The target is a TF-B3 domain-containing protein from Capsella rubella, a member of a plant family known for DNA binding.

Target sequence: MDAGFDIDGDMIISKTLTRTDVDKHGRMHLPKSQVLSVLTKMKDVTEESLLNGIELEVLDTINNHSYSVILKSRNISKEFVLGTGWSTLKYSLELKEGDNLKLYWDYLNYKFIILNFEYSLIPF

The binder is a nanobody (VHH), starting from this sequence: QLQLVESGGGLVQAGGSLRLSCTASGSTAVMGWFRQGPGKEREFVAYIIVLKMLTYYADSVKGRFTISRDNAKNTLYLQMNSLKSEDTAVYYCVAIQPGERRNPVWGKGTRVTVSS

In silico complex, binder last:
């Protein structure tokens, strides 16, 4: 019998999706403070690597399917986005404007875990 | 179709403890507990992501309740400690089967009454 491993709330990126996040341009803007918190638990991150883009795994535990996305900063003001790979993820999850996406950074396994489940289980 | 059977509800004094169980008849990707108190809407309590054994709690129960799972018995538990009158509710087990994100399955519920 296992009690499980508690999700660290400081490692959650939570975004209510805007129209531009779900349009065809293939990127989603991330809340800066939440990204900065997650970055404290990523190894080998530099300003250079963020400007170039960091490939990260995102796991959907419902379907046991992994996605590859690129986390990058857009400029010196450290505007953060998910770029390459975001369109595949949003279409697979059928994400719409107004949906809240929650991504947990599992720093022990070095991947994001999608926390979103049907609304009736977890309010957005 | 997946079946969920809860047990362990009852009457308990404030400050006391109670353990709820929920046995699933098949595979689950997520299991959790919701509750509905008198005159209130159903609210989230806790869940576990089975593949990774990751747990998440409502703020109102964090530190007092512990969710756990026995994989061999396909059984979910909720250990409830330091119970308060506000914890009085019908507690519902819920599960999501692999690949069935939009089709949660609910148990019938088990009643917990916390008396002072």
């Amino acid at each position: 019998m296992d009690a499980g491993f508690d999700i660290d709330g400081d490692m959650i990126i939570s975004k209510t999706l805007t129209r531009t996040d779900v349009d065809k341009h293939g990127r989603m803007h991330l809340p800066k403070s939440q990204v900065l918190s997650v970055l404290t638990k990523m190894k080998d991150v530099t300003e250079e690597s963020l400007l170039n883009g960091i490939e990260l795994e995102v796991l959907d535990t419902i379907n046991n399917h992994s996605y590859s996305v690129i986390l990058k900063s857009r400029n010196i003001s450290k505007e953060f986005v998910l770029g390459t790979g975001w369109s595949t993820l949003k279409y697979s999850l059928e994400l719409k404007e107004g949906d809240n996406l929650k991504l947990y950074w599992d720093y022990l396994n070095y991947k994001f875990i999608i926390l979103n489940f049907e609304y009736s289980l977890i309010p957005f | 179709q997946l079946q969920l059977v809860e047990s362990g509800g009852g009457l308990v004094q404030a400050g006391g403890s109670l353990r709820l169980s929920c046995t699933a008849s098949g595979s689950t990707a997520v299991m959790g507990w919701f509750r509905q108190g008198p005159g209130k809407e159903r609210e989230f309590v806790a869940y576990i992501i089975v593949l990774k054994m990751l747990t998440y709690y409502a703020d109102s129960v964090k530190g007092r309740f512990t969710i756990s799972r026995d994989n061999a018995k396909n059984t979910l538990y909720l250990q409830m400690n330091s119970l308060k009158s506000e914890d009085t509710a019908v507690y519902y087990c819920v599960a999501i089967q692999p690949g069935e994100r939009r089709n949660p399955v609910w148990g019938k519920g088990t009643r917990v009454t916390v008396s002072s």

Residues are numbered sequentially along each chain, not by an antibody scheme. The site on the target combines an N-terminal loop (Met1 to Ile7), neighbouring strand residues Tyr104 and Ile113, a stretch from Leu59 to Asn64, and a helical patch carrying Phe117, Glu118 and Leu121. In the starting design, binder Met53 and Thr55 pair with the backbone of the N-terminal loop, while binder residues 96 to 106 meet target Ile62 and the helical patch.

All structures and effects on binding here come from computation, not experiment. Each trial makes substitutions in the binder and is compared with the reference, meaning the best design up to that point.

## Trial 1: A29V and G99A

In simulations of the complex, the A29V/G99A variant is predicted to bind far less favorably than the reference. Val29 still touches target Ile62, and Ala99 keeps the backbone hydrogen bond to it. The only loss is elsewhere, between binder Leu51 and target Thr61, so the contacts do little to explain so large a drop.

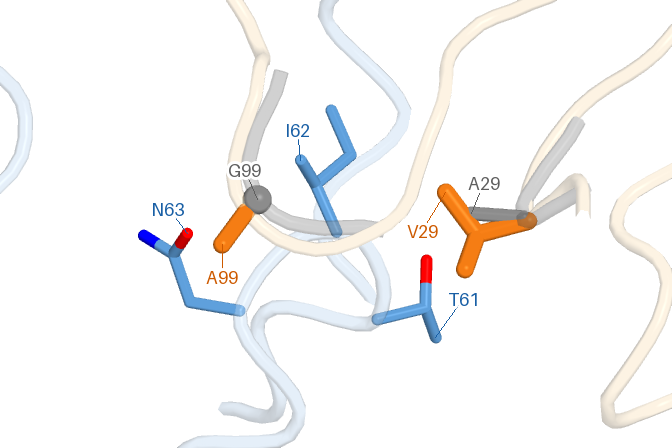
A29V and G99A beside target Thr61, Ile62 and Asn63, with old side chains in gray, new ones in orange and target residues in blue. In every panel, a dashed line is a polar contact in that particular model; some don't hold up in repeat predictions, and the text doesn't count them.

## Trial 2: M53H and R101K

If M53H and R101K are made, binding is predicted to be poorer. His53 preserves methionine's contacts with target Asp2 and Phe5. Lys101, however, loses arginine's salt bridge to target Asp60 and its contact with Ile62. Binder Leu51 and Tyr57 also lose contacts. The shorter lysine may be unable to stand in for a broad guanidinium group, though neither substitution is tested alone.

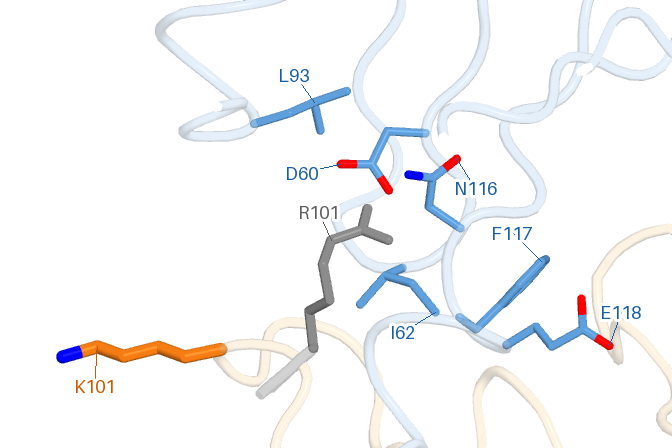
R101K with target Asp60, Ile62 and Phe117.

## Trial 3: L54K

Incorporating L54K is expected to reduce affinity sharply. Leu54 sits among target Phe5, Ile7, Tyr104 and Ile113, and with lysine there the binder cannot be placed reliably. A likely reason is the cost of putting a charge into hydrophobic surroundings.

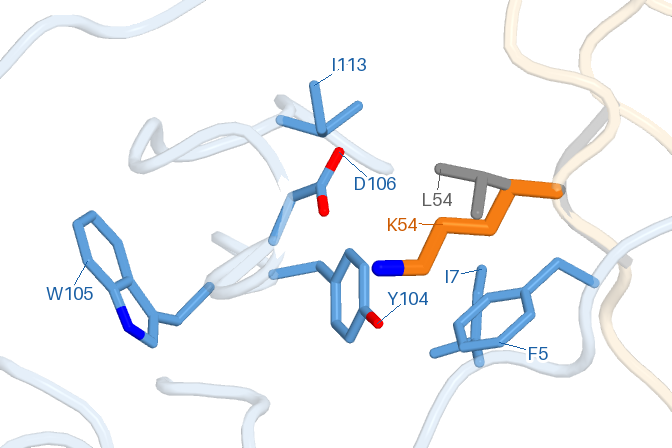
L54K laid onto the reference pose, among target Phe5, Ile7, Tyr104 and Ile113.

## Trial 4: I49T and L54F

When I49T and L54F are introduced, modelled binding is weakened. The smaller, more polar Thr49 stays against target Thr61 but no longer reaches Phe117. Phe54 keeps leucine's neighbours except target Phe5. Backbone hydrogen bonds also disappear between binder Thr55 and target Ile7, and between binder Gly99 and target Ile62. This suggests a shifted fit, which either substitution could cause.

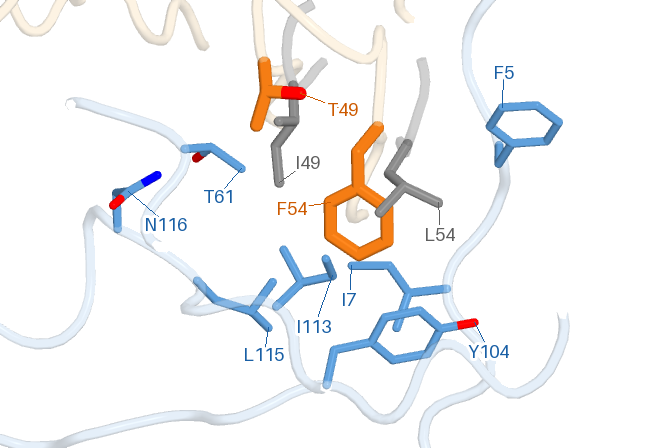
I49T and L54F with target Phe5, Ile7, Thr61, Tyr104 and Ile113.

## Trial 5: M53G and Q97R

In simulations, the M53G/Q97R variant is predicted to bind about as favorably as the reference, which is retained. Gly53 gives up contact with target Asp2 but keeps the backbone hydrogen bond to Phe5. Arg97, like glutamine, only grazes target Ile62, and binder Ile96 slips off target Phe117. Position 53 seems to work mainly through its backbone, unless the two substitutions offset each other.

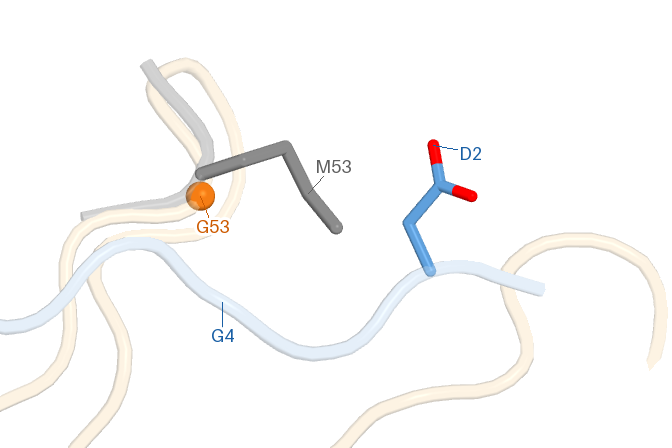
M53G beside target Asp2 and Gly4.

## Trial 6: L51F and I96V

With L51F and I96V, predicted binding is poorer. Leu51 rests against target Thr61, whereas Phe51 finds no lasting partner. Ile96 spans target Ile62, Phe117 and Leu121, but valine, one carbon smaller, reaches only Ile62. Both losses of nonpolar contact could contribute.

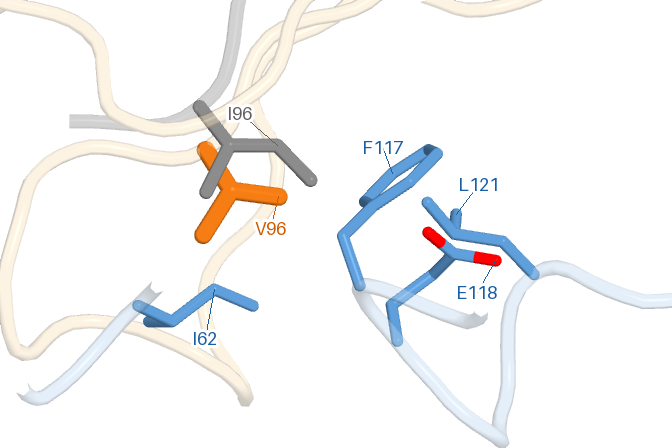
I96V with target Ile62, Phe117, Glu118 and Leu121.

## Trial 7: Y47K and I96H

Incorporating Y47K and I96H is predicted to reduce affinity. Lys47 trades tyrosine's contact with target Phe117 for hydrogen bonds to Asn116 and the Leu115 backbone. His96 keeps target Ile62 but loses Phe117 and Leu121.

Elsewhere, binder Arg101 and Arg102 gain contacts, while Val30, Tyr56 and Tyr57 lose theirs. The new interactions apparently do not repay the lost hydrophobic packing.

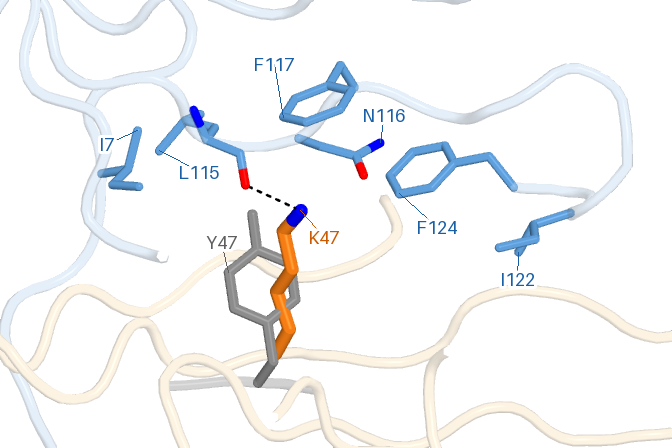
Y47K with target Ile7, Leu115, Asn116 and Phe117.

## Trial 8: G99V

When G99V is introduced, computed binding is weakened. Gly99 makes a backbone hydrogen bond with target Ile62, while Val99 merely brushes that residue. A branched side chain probably hinders the close approach or backbone shape that glycine allows. Alanine keeps this bond in trial 1, so losing it cannot explain that earlier result.

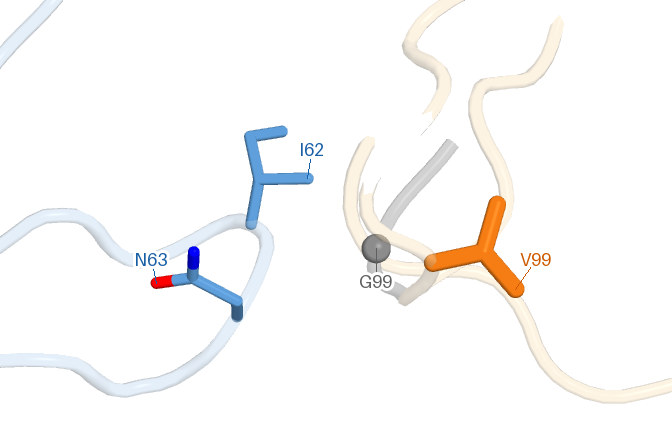
G99V beside target Ile62 and Asn63.

## Trial 9: Y47R

In the simulated complex, the Y47R variant is predicted to bind less favorably than the reference. Arg47 lies against target Leu115 and hydrogen bonds to its backbone, but the contact with Phe117 is gone. Lysine makes a similar trade in trial 7. Here the substitution is isolated, which supports the idea that an aromatic ring suits this spot better than a flexible cation.

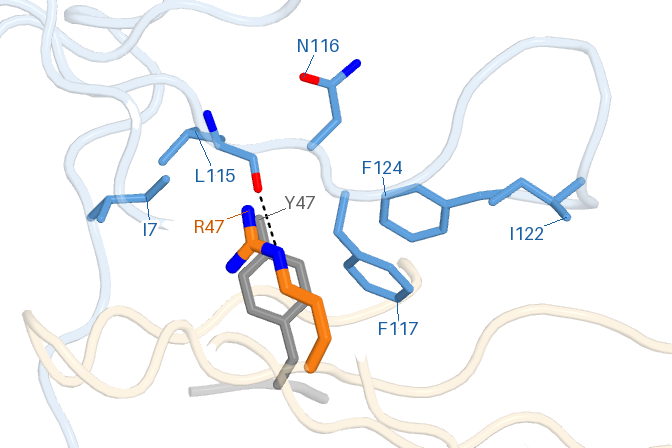
Y47R with target Ile7, Leu115, Asn116 and Phe117.

## Trial 10: K52D and R102Y

If K52D and R102Y are made, binding is predicted to be better, and this variant becomes the reference. Binder Lys52 sits near target Lys111, and aspartate turns that pairing of like charges into a salt bridge. Arg102 only skims target Leu93, Glu94 and Glu118, whereas Tyr102 settles against Phe117 and Glu118.

Binder Arg101 also gains contact with target Phe117 and a backbone hydrogen bond to Glu118. Both substitutions make chemical sense, but their shares of the gain cannot be separated.

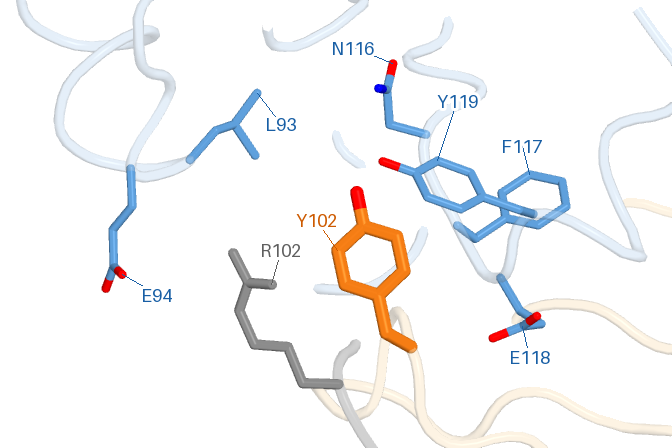
R102Y with target Leu93, Glu94, Phe117 and Glu118.

## Trial 11: R101Y

Incorporating R101Y is expected to reduce affinity greatly. In the reference, Arg101 forms the salt bridge to target Asp60, touches Ile62, Asn116 and Phe117, and hydrogen bonds to the target backbone. The tyrosine variant yields no trustworthy pose, so its contacts are unknown. Together with trial 2, this suggests that arginine's shape and charge both matter.

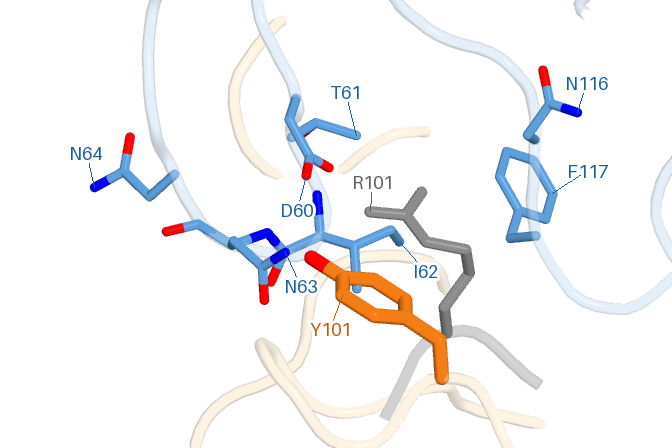
R101Y laid onto the reference pose, with target Asp60, Ile62, Asn116 and Phe117.

## Trial 12: D52E

When D52E is introduced, modelled binding improves, and Glu52 is carried forward alongside Tyr102. The salt bridge to target Lys111 gives way to contact with Leu59 and a hydrogen bond to Thr61. The extra methylene probably lets the side chain reach a better-fitting spot while still avoiding lysine's repulsion. A salt bridge is not automatically the best use of an acidic residue.

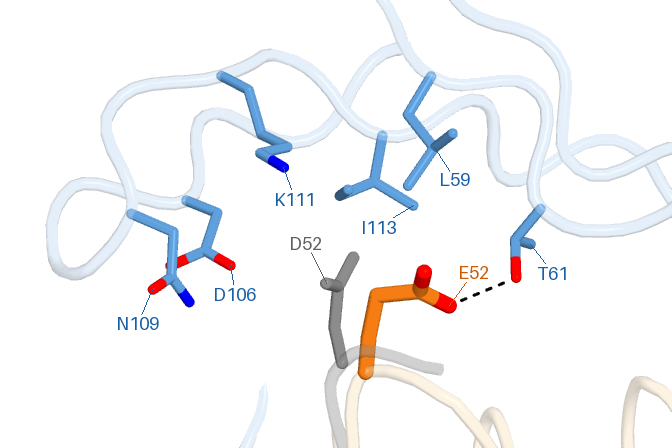
D52E with target Leu59, Thr61 and Lys111.

## Trial 13: V94A and Y102R

From the simulations, the V94A/Y102R variant is expected to bind less favorably than the reference. Neither Val94 in this reference nor Ala94 holds a stable target contact. Arg102 gains a salt bridge to target Glu94 but gives up Phe117 and Glu118, and binder Arg101 loses contacts along target Asn116 to Glu118. This fits a supporting role for Tyr102, although an effect of Ala94 within the nanobody cannot be excluded.

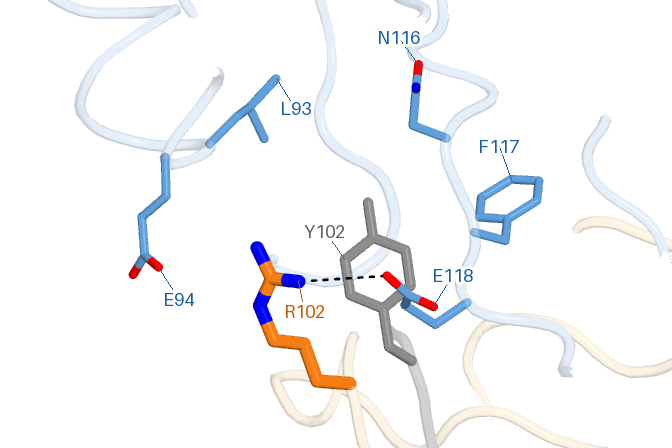
Y102R with target Glu94, Asn116, Phe117 and Glu118.

## Trial 14: G32E

If G32E is made, binding is expected to be much poorer. Gly32 has no persistent contact with the target, yet the glutamate variant has no dependable binding pose. Contacts do not explain this. Possibly there is no room for a large charged side chain here.

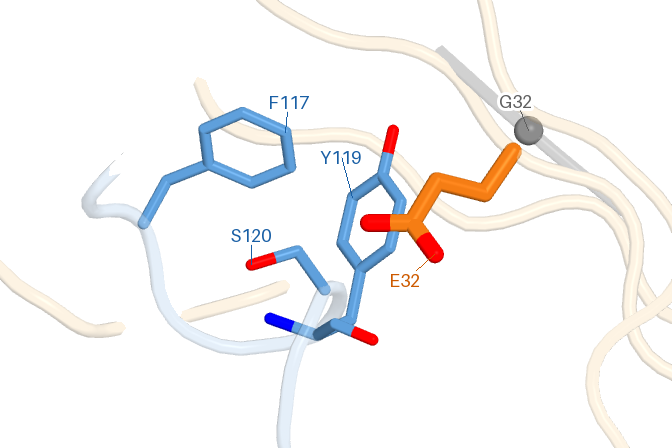
G32E laid onto the reference pose, near target Phe117, Tyr119 and Ser120.

## Trial 15: I96L

Incorporating I96L is predicted to boost affinity, and the variant becomes the reference. Before the substitution, Ile96 touches target Ile62 and Phe117 but no longer Leu121. Leucine, with the same size and different branching, adds Leu121 back.

Binder Tyr47 also gains packing and a hydrogen bond with target Glu118, while binder Arg101 exchanges its contacts with target Asn116 and Phe117 for a backbone hydrogen bond to Ser120. The benefit may therefore come from a wider resettling against the helical patch.

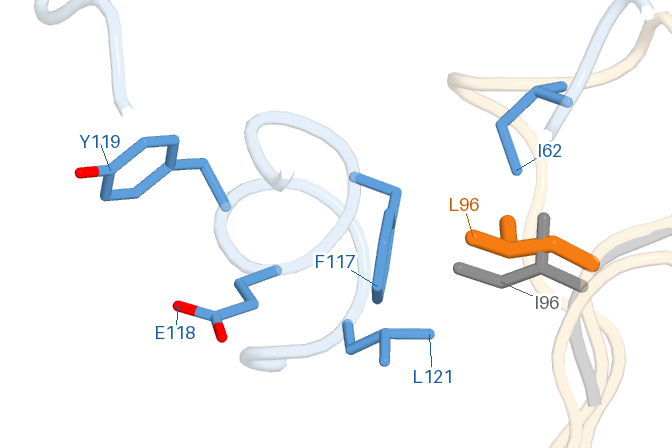
I96L with target Ile62, Phe117, Glu118 and Leu121.

## Trial 16: L54Y

When L54Y is introduced, computed binding is greatly weakened, so leucine stays. Tyr54 keeps target Phe5 and Ile7, loses Tyr104, adds Asp106 and Ile113, and hydrogen bonds to Asp106 and Asn109. These contacts look attractive and do not account for the drop. Perhaps the rigid ring and polar hydroxyl fit poorly in a pocket suited to an aliphatic side chain, which would also agree with the lysine and phenylalanine variants.

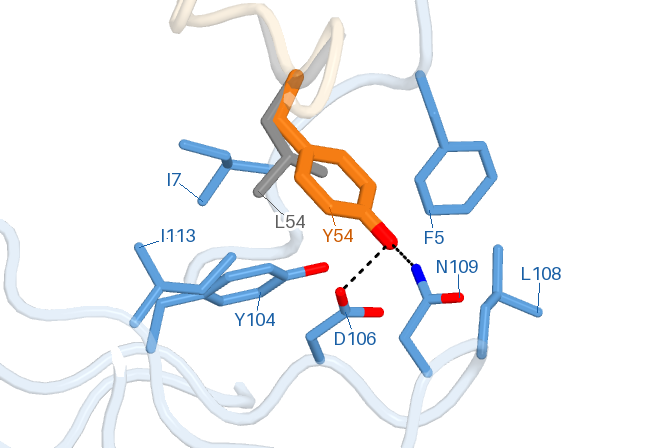
L54Y with target Phe5, Ile7, Tyr104, Asp106 and Asn109.

## What this target wants

The best design of the series is the trial 15 variant. It carries K52E, I96L and R102Y relative to the start and is predicted to bind far better, with a confidently modelled interface.

Final sequence: QLQLVESGGGLVQAGGSLRLSCTASGSTAVMGWFRQGPGKEREFVAYIIVLEMLTYYADSVKGRFTISRDNAKNTLYLQMNSLKSEDTAVYYCVALQPGERYNPVWGKGTRVTVSS

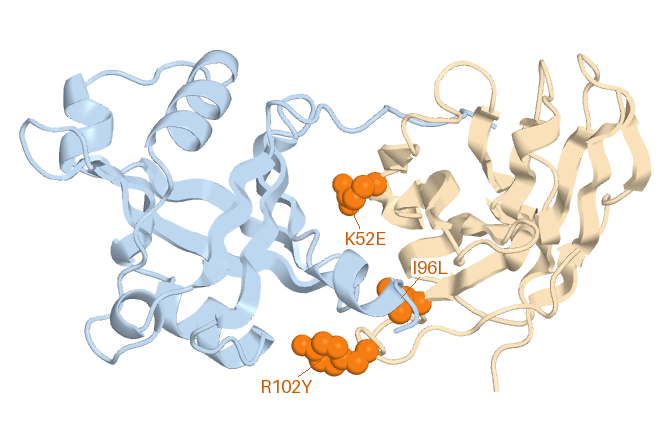
The whole final complex, with the target in pale blue, the binder in pale orange and the side chains that differ from the start as orange spheres.

Along the target's N-terminal loop, the predictions favor backbone pairing through binder residues 53 and 55, with Leu54 tucked among target Phe5, Ile7 and Tyr104. The side chain at 53 appears dispensable. Around target Ile62, Phe117 and Leu121, they favor hydrophobic cover from binder Tyr47, Ile49 and Leu96, with Gly99 allowing a close backbone approach.

For charge, the predictions favor binder Arg101 opposite target Asp60, and an acid at binder position 52, preferably glutamate, near target Leu59 and Lys111. Tyrosine looks preferable to arginine at binder position 102, but it is only tested in paired substitutions and is not among the steady contacts of the final model.

The predictions argue against lysine or tyrosine at binder position 54, cations at 47, valine at 99, glutamate at 32 and replacing Arg101. They also caution against trading well-fitted hydrophobic contact for extra hydrogen bonds.